Engineer: The lone tryptophan of our target, COMM domain-containing protein 4 from Dictyostelium discoideum, lies in a binding site built of strands and helix.

Target sequence: MTNIRIKLLTVQVITSLASGENIDFEKVEKLVKDAGFVIGDIKALIAAIHFIIFNSVKNDVDESTLSTELQQLGLPKEHCDSISRAFREHKEKLRSIFHNNTLKLPSLHSLDWRVDFILSSNTIQEVNSPSVQLNFKVKNHSNNEITNHPFEISAKKFNVLYYELKGAKLLMETVNQ

Starting minibinder, 63 residues: SKELTREGADELMQDLADIAKNNPGFTKEQFRTYLSERGLMDSDEDKVIGESLLNIFEFIKNN

Computed backbone of the complex, before any changes:
């Protein structure tokens, strides 16, 4: 992969960080189509670059330190220099964007959740409508806050809810053109 | 096939998160109305489930 392609990939990551929008993998695929990489390897590379740049901006890491960390991941020196140069060119803009987001209402740019099944036999006695207890644990990665959302639901009602939320998602995509 | 399974529950949470994050003008109360119009808030049991989902929705929007 050429240094120009690595720089272009890094700019896509930086654009995603600055805007808060997801990375456009169709553009990424076009940028690397003739380089002989499998798309899975490119997604792993993008994820690594994204993680490293995000943390380097957050922790005010300088260009030389970033280049050293990238070389430790096994990237060629020319590629590390290209990524580090793009980082230096955009670092102050990204820090300003991150700083402004911190000074306003906290914005969540990532959320993880966990689903724990807690099966209860007391509702299985309903012959045609078995139910289970669920607990959705929702974690905010910005502050490590975890909220628990337990409820009991039958399999039939869960299936209705499952498809209604898919319908809502499709409806929202249509309205927000 | 993906009814009440781990995969189905994960998809439900992902869809709920996508609705909340991709539609900043869509409020908790509008979402309550949507669920109610689909009969998902009719019984007292439905309301418990619906309010739990609305609380998750609000948590995601605000965080």
């Amino acid at each position: 992969m050429t240094n120009i392609r690595i720089k272009l990939l890094t700019v896509q990551v930086i654009t995603s960080l600055a805007s808060g929008e997801n990375i456009d993998f169709e553009k990424v695929e076009k940028l690397v189509k003739d380089a002989g990489f499998v798309i899975g390897d490119i997604k792993a590379l993008i994820a690594a670059i994204h993680f490293i740049i995000f943390n380097s901006v957050k922790n005010d890491v300088d260009e030389s330190t970033l280049s050293t960390e990238l070389q430790q991941l096994g990237l060629p020196k020319e590629h590390c220099d290209s990524i580090s140069r793009a980082f230096r060119e955009h670092k102050e803009k990204l820090r300003s964007i991150f700083h402004n987001n911190t000074l306003k209402l906290p914005s969540l740019h990532s959320l993880d959740w966990r689903v724990d099944f807690i099966l209860s036999s007391n509702t299985i006695q309903e012959v045609n409508s078995p139910s289970v207890q669920l607990n959705f644990k929702v974690k905010n990665h910005s502050n490590n806050e975890i909220t628990n959302h337990p409820f009991e639901i039958s399999a039939k009602k869960f299936n209705v809810l499952y498809y209604e939320l898919k319908g809502a998602k499709l409806l929202m995509e249509t309205v927000n053109q | 096939s993906k009814e009440l399974t781990r995969e189905g529950a994960d998809e439900l949470m992902q869809d709920l998160a996508d609705i909340a994050k991709n539609n900043p003008g869509f409020t908790k109360e509008q979402f309550r109305t949507y669920l109610s119009e689909r009969g998902l808030m009719d019984s007292d049991e439905d309301k418990v489930i619906g309010e739990s989902l609305l609380n998750i929705f609000e948590f995601i929007k605000n965080n």

Analyst: However plausible they look, these structures and binding effects are all computed, not measured.

Engineer: Would Arg6Ala, in helix 1, make a stronger or weaker binder?

Analyst: Neither; predicted binding is comparable. Arg6 has no steady partner and alanine only grazes target Leu111 and Trp113, so little seems at stake. The starting design stays.

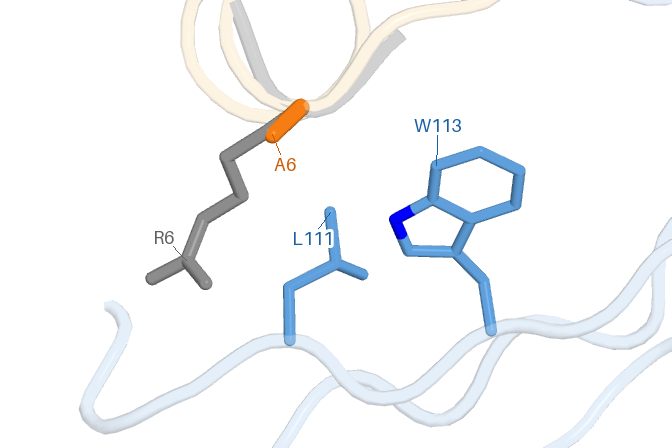
Arg6Ala, with the old binder overlaid on the new pose: old side chain gray, new orange, target Leu111 and Trp113 blue. Throughout, dashed lines are the polar contacts of just the one model drawn; some don't hold up in repeat predictions, and the text doesn't count them.

Engineer: Does Gln14Lys/Tyr34Arg/Ser52Ala/Ile56Phe, spanning all three helices, reduce affinity?

Analyst: Yes, predicted affinity falls sharply, and the set is dropped. Originally, Tyr34 meets target Glu164 and Ala168, Ser52 meets Phe151, and Ile56 meets Phe136 and His149. No reliable pose emerges to show which change matters.

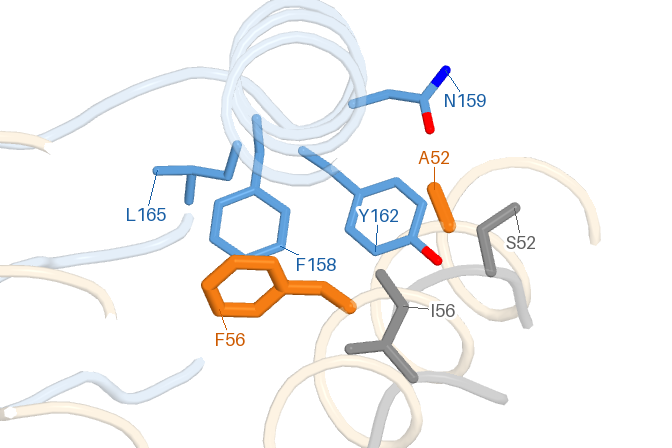
Ile56Phe and Ser52Ala in overlay, with target Phe158, Tyr162 and Leu165.

Engineer: With Leu12Tyr/Tyr34Val/Asn55Lys/Phe59Leu, is the complex more or less stable?

Analyst: Much less stable in the prediction, so none is kept. Leu12, in helix 1, nestles among target Phe158, Leu161 and Leu165. Tyrosine may crowd that hydrophobic patch, but the pose is uncertain and the other substitutions could contribute.

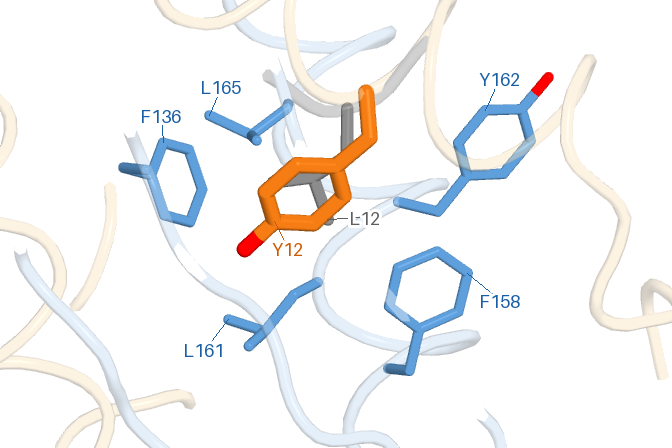
Leu12Tyr in overlay, with target Phe158, Leu161 and Leu165.

Engineer: Does Leu4Trp, in the opening loop, undermine what the design does well?

Analyst: No, it is predicted to keep pace, and leucine stays. Tryptophan retains target Val132, Ala155 and Phe158 and adds Phe117 and Pro130, but the extra packing brings no evident benefit.

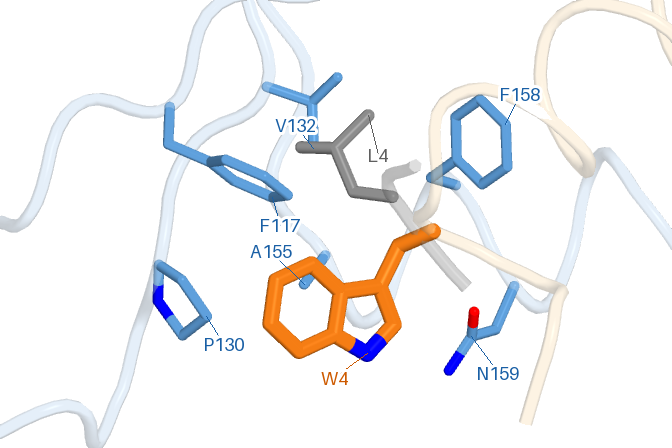
Leu4Trp in overlay, with target Phe117, Pro130, Val132 and Phe158.

Engineer: Does binding survive Ile56Tyr, in helix 3, intact?

Analyst: No, predicted binding weakens, so isoleucine remains. It rests against target Phe136 and His149, where a larger, hydroxyl-bearing ring may not fit, though there is no trustworthy new pose to confirm that.

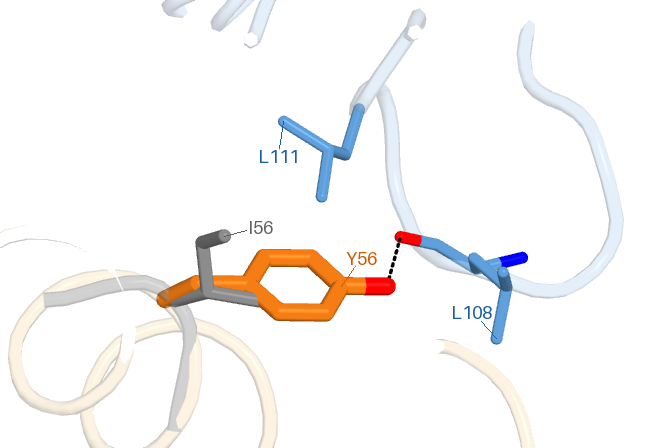
Ile56Tyr in overlay, with target Leu108 and Leu111.

Engineer: Would Tyr34Phe, in helix 2, loosen the binder's hold?

Analyst: No, the modelled hold tightens, making this the best design so far. Removing the hydroxyl gives up hydrogen bonds to the target backbone at Glu164 and Ala168, while the ring packs against both residues. Binder Ile19 also shifts from target Ala168 to Met172. A plain aromatic ring may sit better on this helix surface.

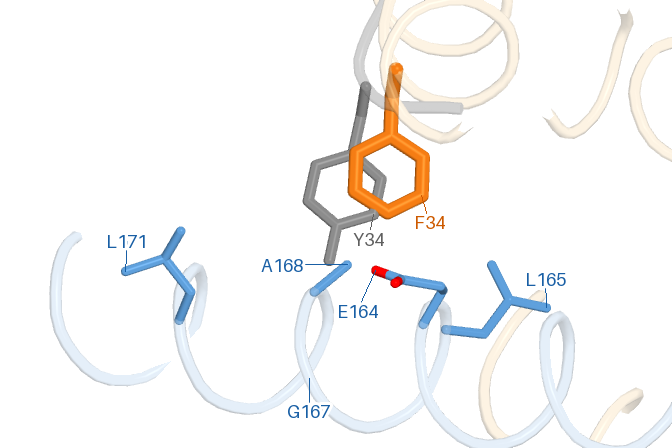
Tyr34Phe, with target Glu164 and Ala168.

Engineer: Is the binder stronger or weaker with Gly8Phe/Val48Tyr/Ser52Val/Asn55Ser, in helices 1 and 3?

Analyst: Weaker, by prediction, and the set is discarded. Phe8 presses on target Phe158 and Tyr162, which glycine only skimmed, and Tyr48 takes over Ser52's hydrogen bond to the target Pro150 backbone. But binder Leu4 leaves target Phe117, Val132 and Phe158, suggesting that added bulk displaces the opening loop.

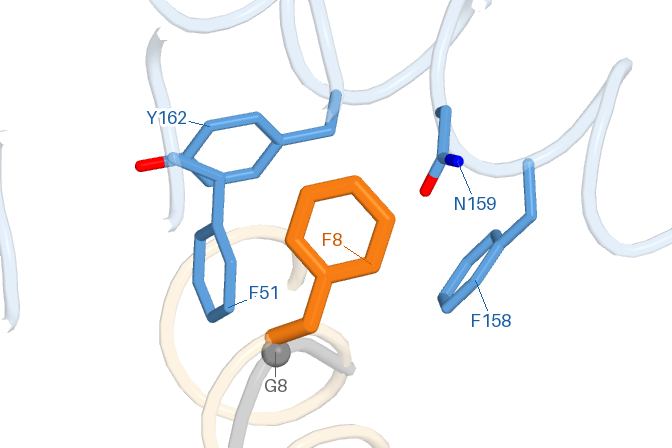
Gly8Phe in overlay, with target Phe51, Phe158 and Tyr162.

Engineer: Does Phe59Asn, late in helix 3, reduce affinity?

Analyst: No, predicted affinity rises slightly, and it is carried forward. Packing against target Val138, Asn140, Glu145 and Thr147 gives way to a hydrogen bond with Thr147. This partly polar patch apparently needs no aromatic ring.

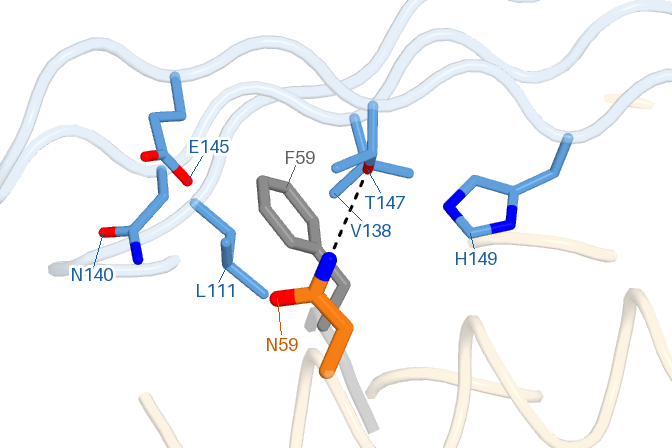
Phe59Asn, with target Val138, Asn140 and Thr147.

Engineer: Would Glu45Gln, in helix 3, make the complex more or less stable?

Analyst: About equally stable in the model, so this step is not adopted. Glutamate has no consistent partner; glutamine hydrogen-bonds to the target Glu152 backbone, perhaps merely replacing a bond to water.

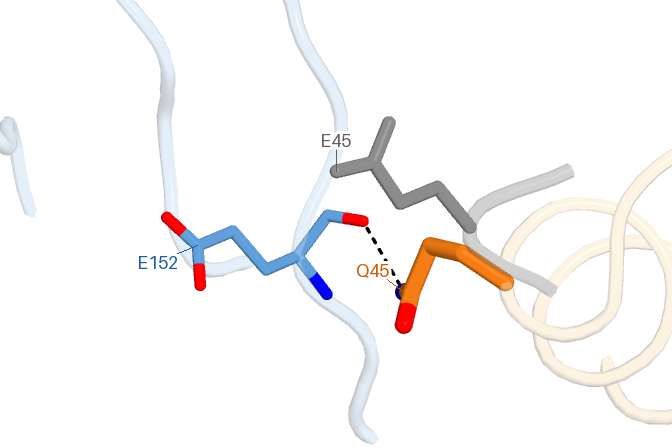
Glu45Gln, with target Glu152.

Engineer: Does Leu12Arg/Gln14Val/Asp15Gln/Asn22His, all in helix 1, undermine the best design so far?

Analyst: Yes, severely in the prediction, and it is set aside without a dependable pose. Arginine puts charge where Leu12 met the hydrophobic patch, a likely cost. Gln14's packing on target Trp113 and Asp15's salt bridges to target Lys166 and Lys169 are also at stake.

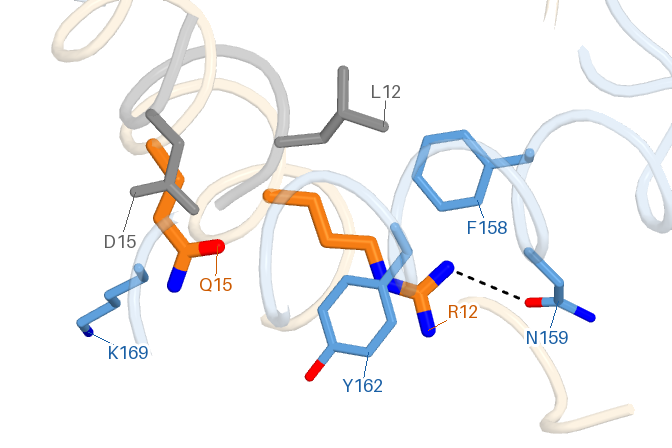
Leu12Arg and Asp15Gln in overlay, with target Phe158, Tyr162 and Lys169.

Engineer: Does binding come through Gly8Val/Met13Phe/Asp46Tyr/Ser52Val, in helices 1 and 3, intact?

Analyst: No, it is predicted to weaken, so nothing carries over. Val8 leans on target Phe158 and Tyr162, and Phe13 adds target Val138 to methionine's partners, Trp113 and Phe136. Tyr46, however, trades a salt bridge with target Lys157 for packing, which may outweigh those gains.

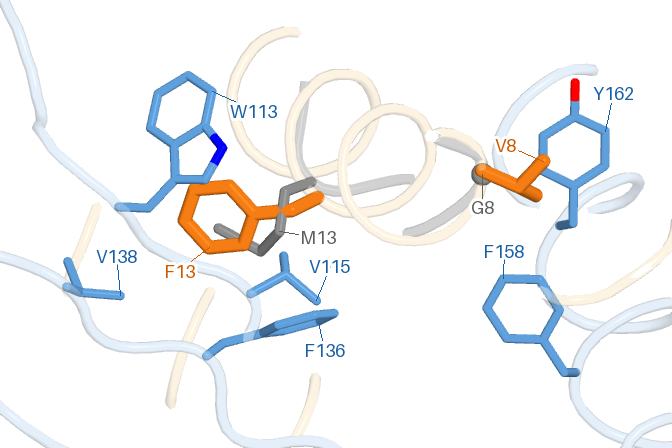
Met13Phe and Gly8Val, with target Trp113, Phe136, Phe158 and Tyr162.

Engineer: Would you expect Gly8Met/Asn22Tyr/Ile56Asn/Asn59Met to loosen the hold?

Analyst: Yes, the computed hold loosens greatly, and the set is dropped. Met8 and Tyr22 gain packing, but Met59 loses the hydrogen bond to target Thr147, and Asn56 sets a polar amide against target Phe136. That mismatch is plausible as a cause, though not isolated.

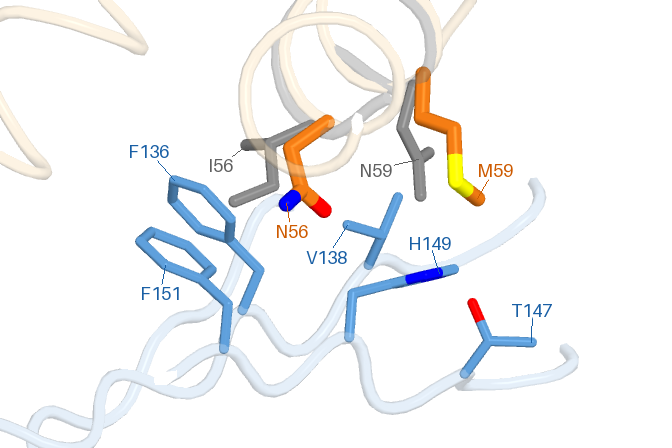
Asn59Met and Ile56Asn in overlay, with target Phe136, Thr147 and His149.

Engineer: Does Arg6Val/Phe34Pro/Ile49Asn/Ile56Leu give a stronger or weaker binder?

Analyst: Far weaker, as predicted here, with no settled pose, so it is rejected. Proline could disrupt helix 2, and asparagine removes the hydrophobic side chain that Ile49, in helix 3, lays on target Phe151 and Ile153.

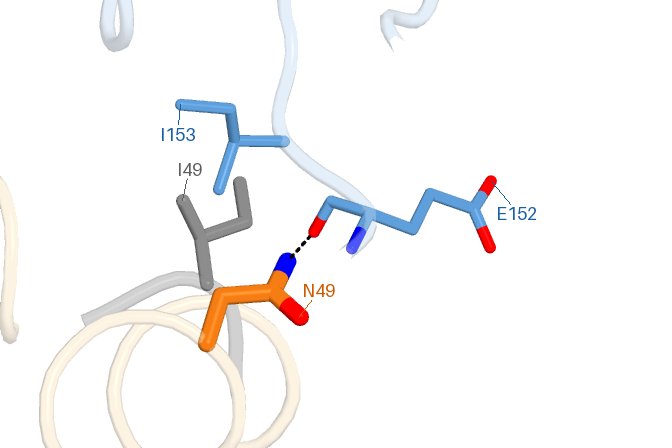
Ile49Asn in overlay, with target Glu152 and Ile153.

Engineer: Does Arg6Lys reduce affinity?

Analyst: No, predicted affinity holds steady, and arginine stays. In the best design so far, Arg6 hydrogen-bonds to the target Val115 backbone. Lysine preserves that bond and the charge, and also touches target Phe117.

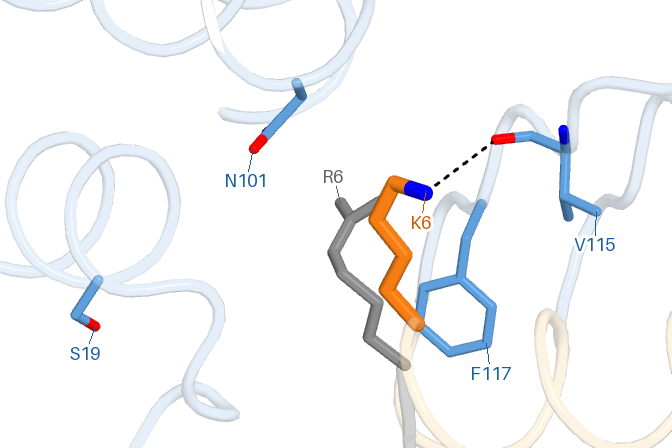
Arg6Lys, with target Val115 and Phe117.

Engineer: Is the complex more or less stable with Arg6Ser/Ile19Tyr/Val48Met/Asn63Tyr?

Analyst: Far less stable in the model; none is retained. Ile19, in helix 1, lies against target Lys169 and Met172, and the terminal Asn63 hydrogen-bonds to target Asn140. Tyrosine might be too large at either place, but the pose is too doubtful to tell.

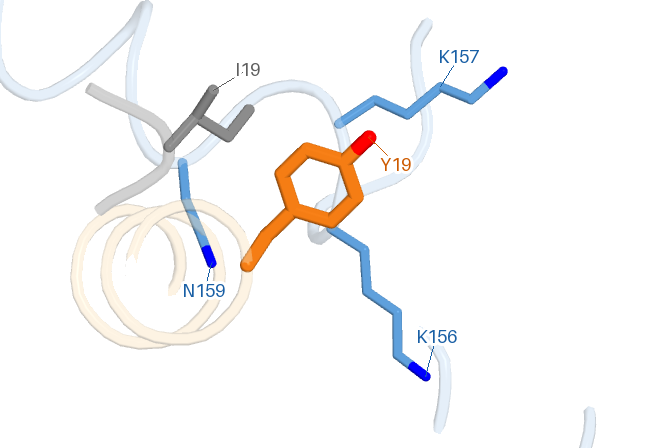
Ile19Tyr in overlay, with target Lys156, Lys157 and Asn159.

Engineer: Does Leu4Pro/Asp15Ser/Glu45Gln/Asn59Lys undermine the best design so far?

Analyst: No, it builds slightly on it in the prediction, and all four are kept. Pro4 retains leucine's partners, Ser15 exchanges salt bridges with target Lys166 and Lys169 for contact with Leu165, and Gln45 brushes target Glu152. Lys59 replaces a hydrogen bond with packing along target Leu111, Val138 and Thr147. No single substitution can take the credit.

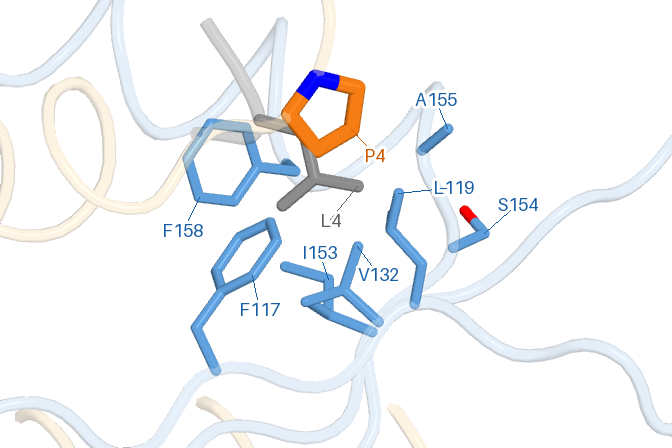
Leu4Pro, with target Phe117, Val132, Ala155 and Phe158.

Engineer: Does binding survive Leu16Tyr/Lys21Gln/Phe26Tyr/Leu53Gln intact?

Analyst: No, predicted binding weakens greatly, and the set is discarded. In helix 1, Tyr16 reaches target Phe136 and Gln21 bonds to the His109 backbone, while loop residue Tyr26 keeps target Met172. But Gln53, in helix 3, loses target Leu161, so polarity in this hydrophobic region may be the cost.

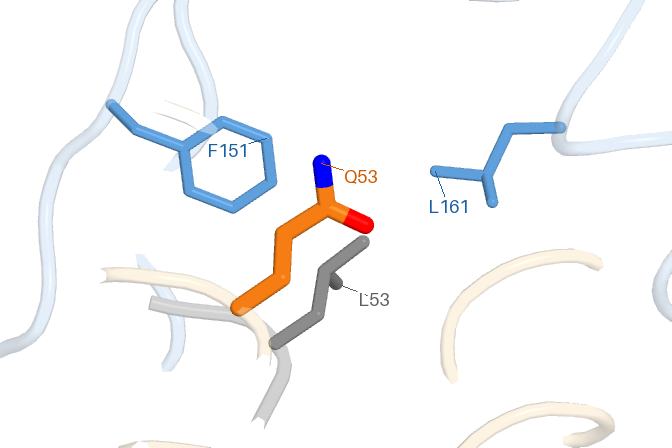
Leu53Gln, with target Phe151 and Leu161.

Engineer: Which design is best overall?

Analyst: The one carrying Leu4Pro/Asp15Ser/Tyr34Phe/Glu45Gln/Phe59Lys. It is predicted to bind far better than the start, with moderate confidence in its interface.

Final sequence: SKEPTREGADELMQSLADIAKNNPGFTKEQFRTFLSERGLMDSDQDKVIGESLLNIFEKIKNN

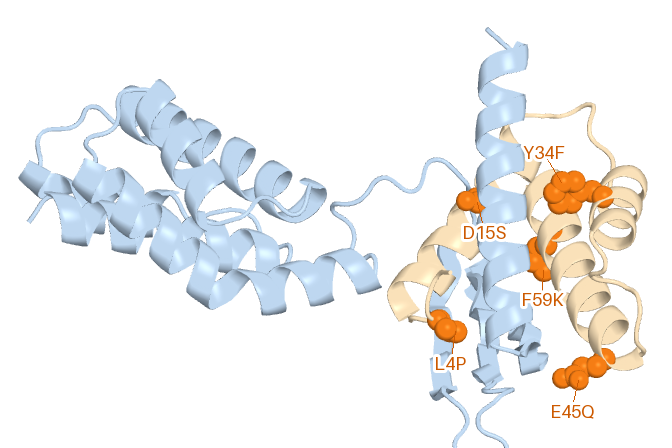
The whole final complex, target pale blue and binder pale orange, with side chains that differ from the start as orange spheres.

Engineer: What does this target want from a binder?

Analyst: The predictions favor well-fitted hydrophobic side chains. Binder Leu12, Ile19 and Phe34 cover the target helix from Phe158 to Met172, while Met13, Ile49, Leu53 and Ile56 cover its strands around Trp113, Phe136 and Phe151. Binder Asp18, Arg38 and Asp46 add salt bridges to target Lys169, Glu164 and Lys157, respectively.

Single substitutions give the clearest preferences: phenylalanine over tyrosine at binder position 34, and isoleucine over tyrosine at 56. Position 4 accepts leucine, tryptophan or proline, 6 accepts arginine, alanine or lysine, and 59 suits asparagine or, in combination, lysine. More tentatively, since they come from combined substitutions, the predictions favor avoiding bulk at 8 and 19, charge or polarity at 12, 49, 53 and 56, proline at 34, and loss of the acid at 46.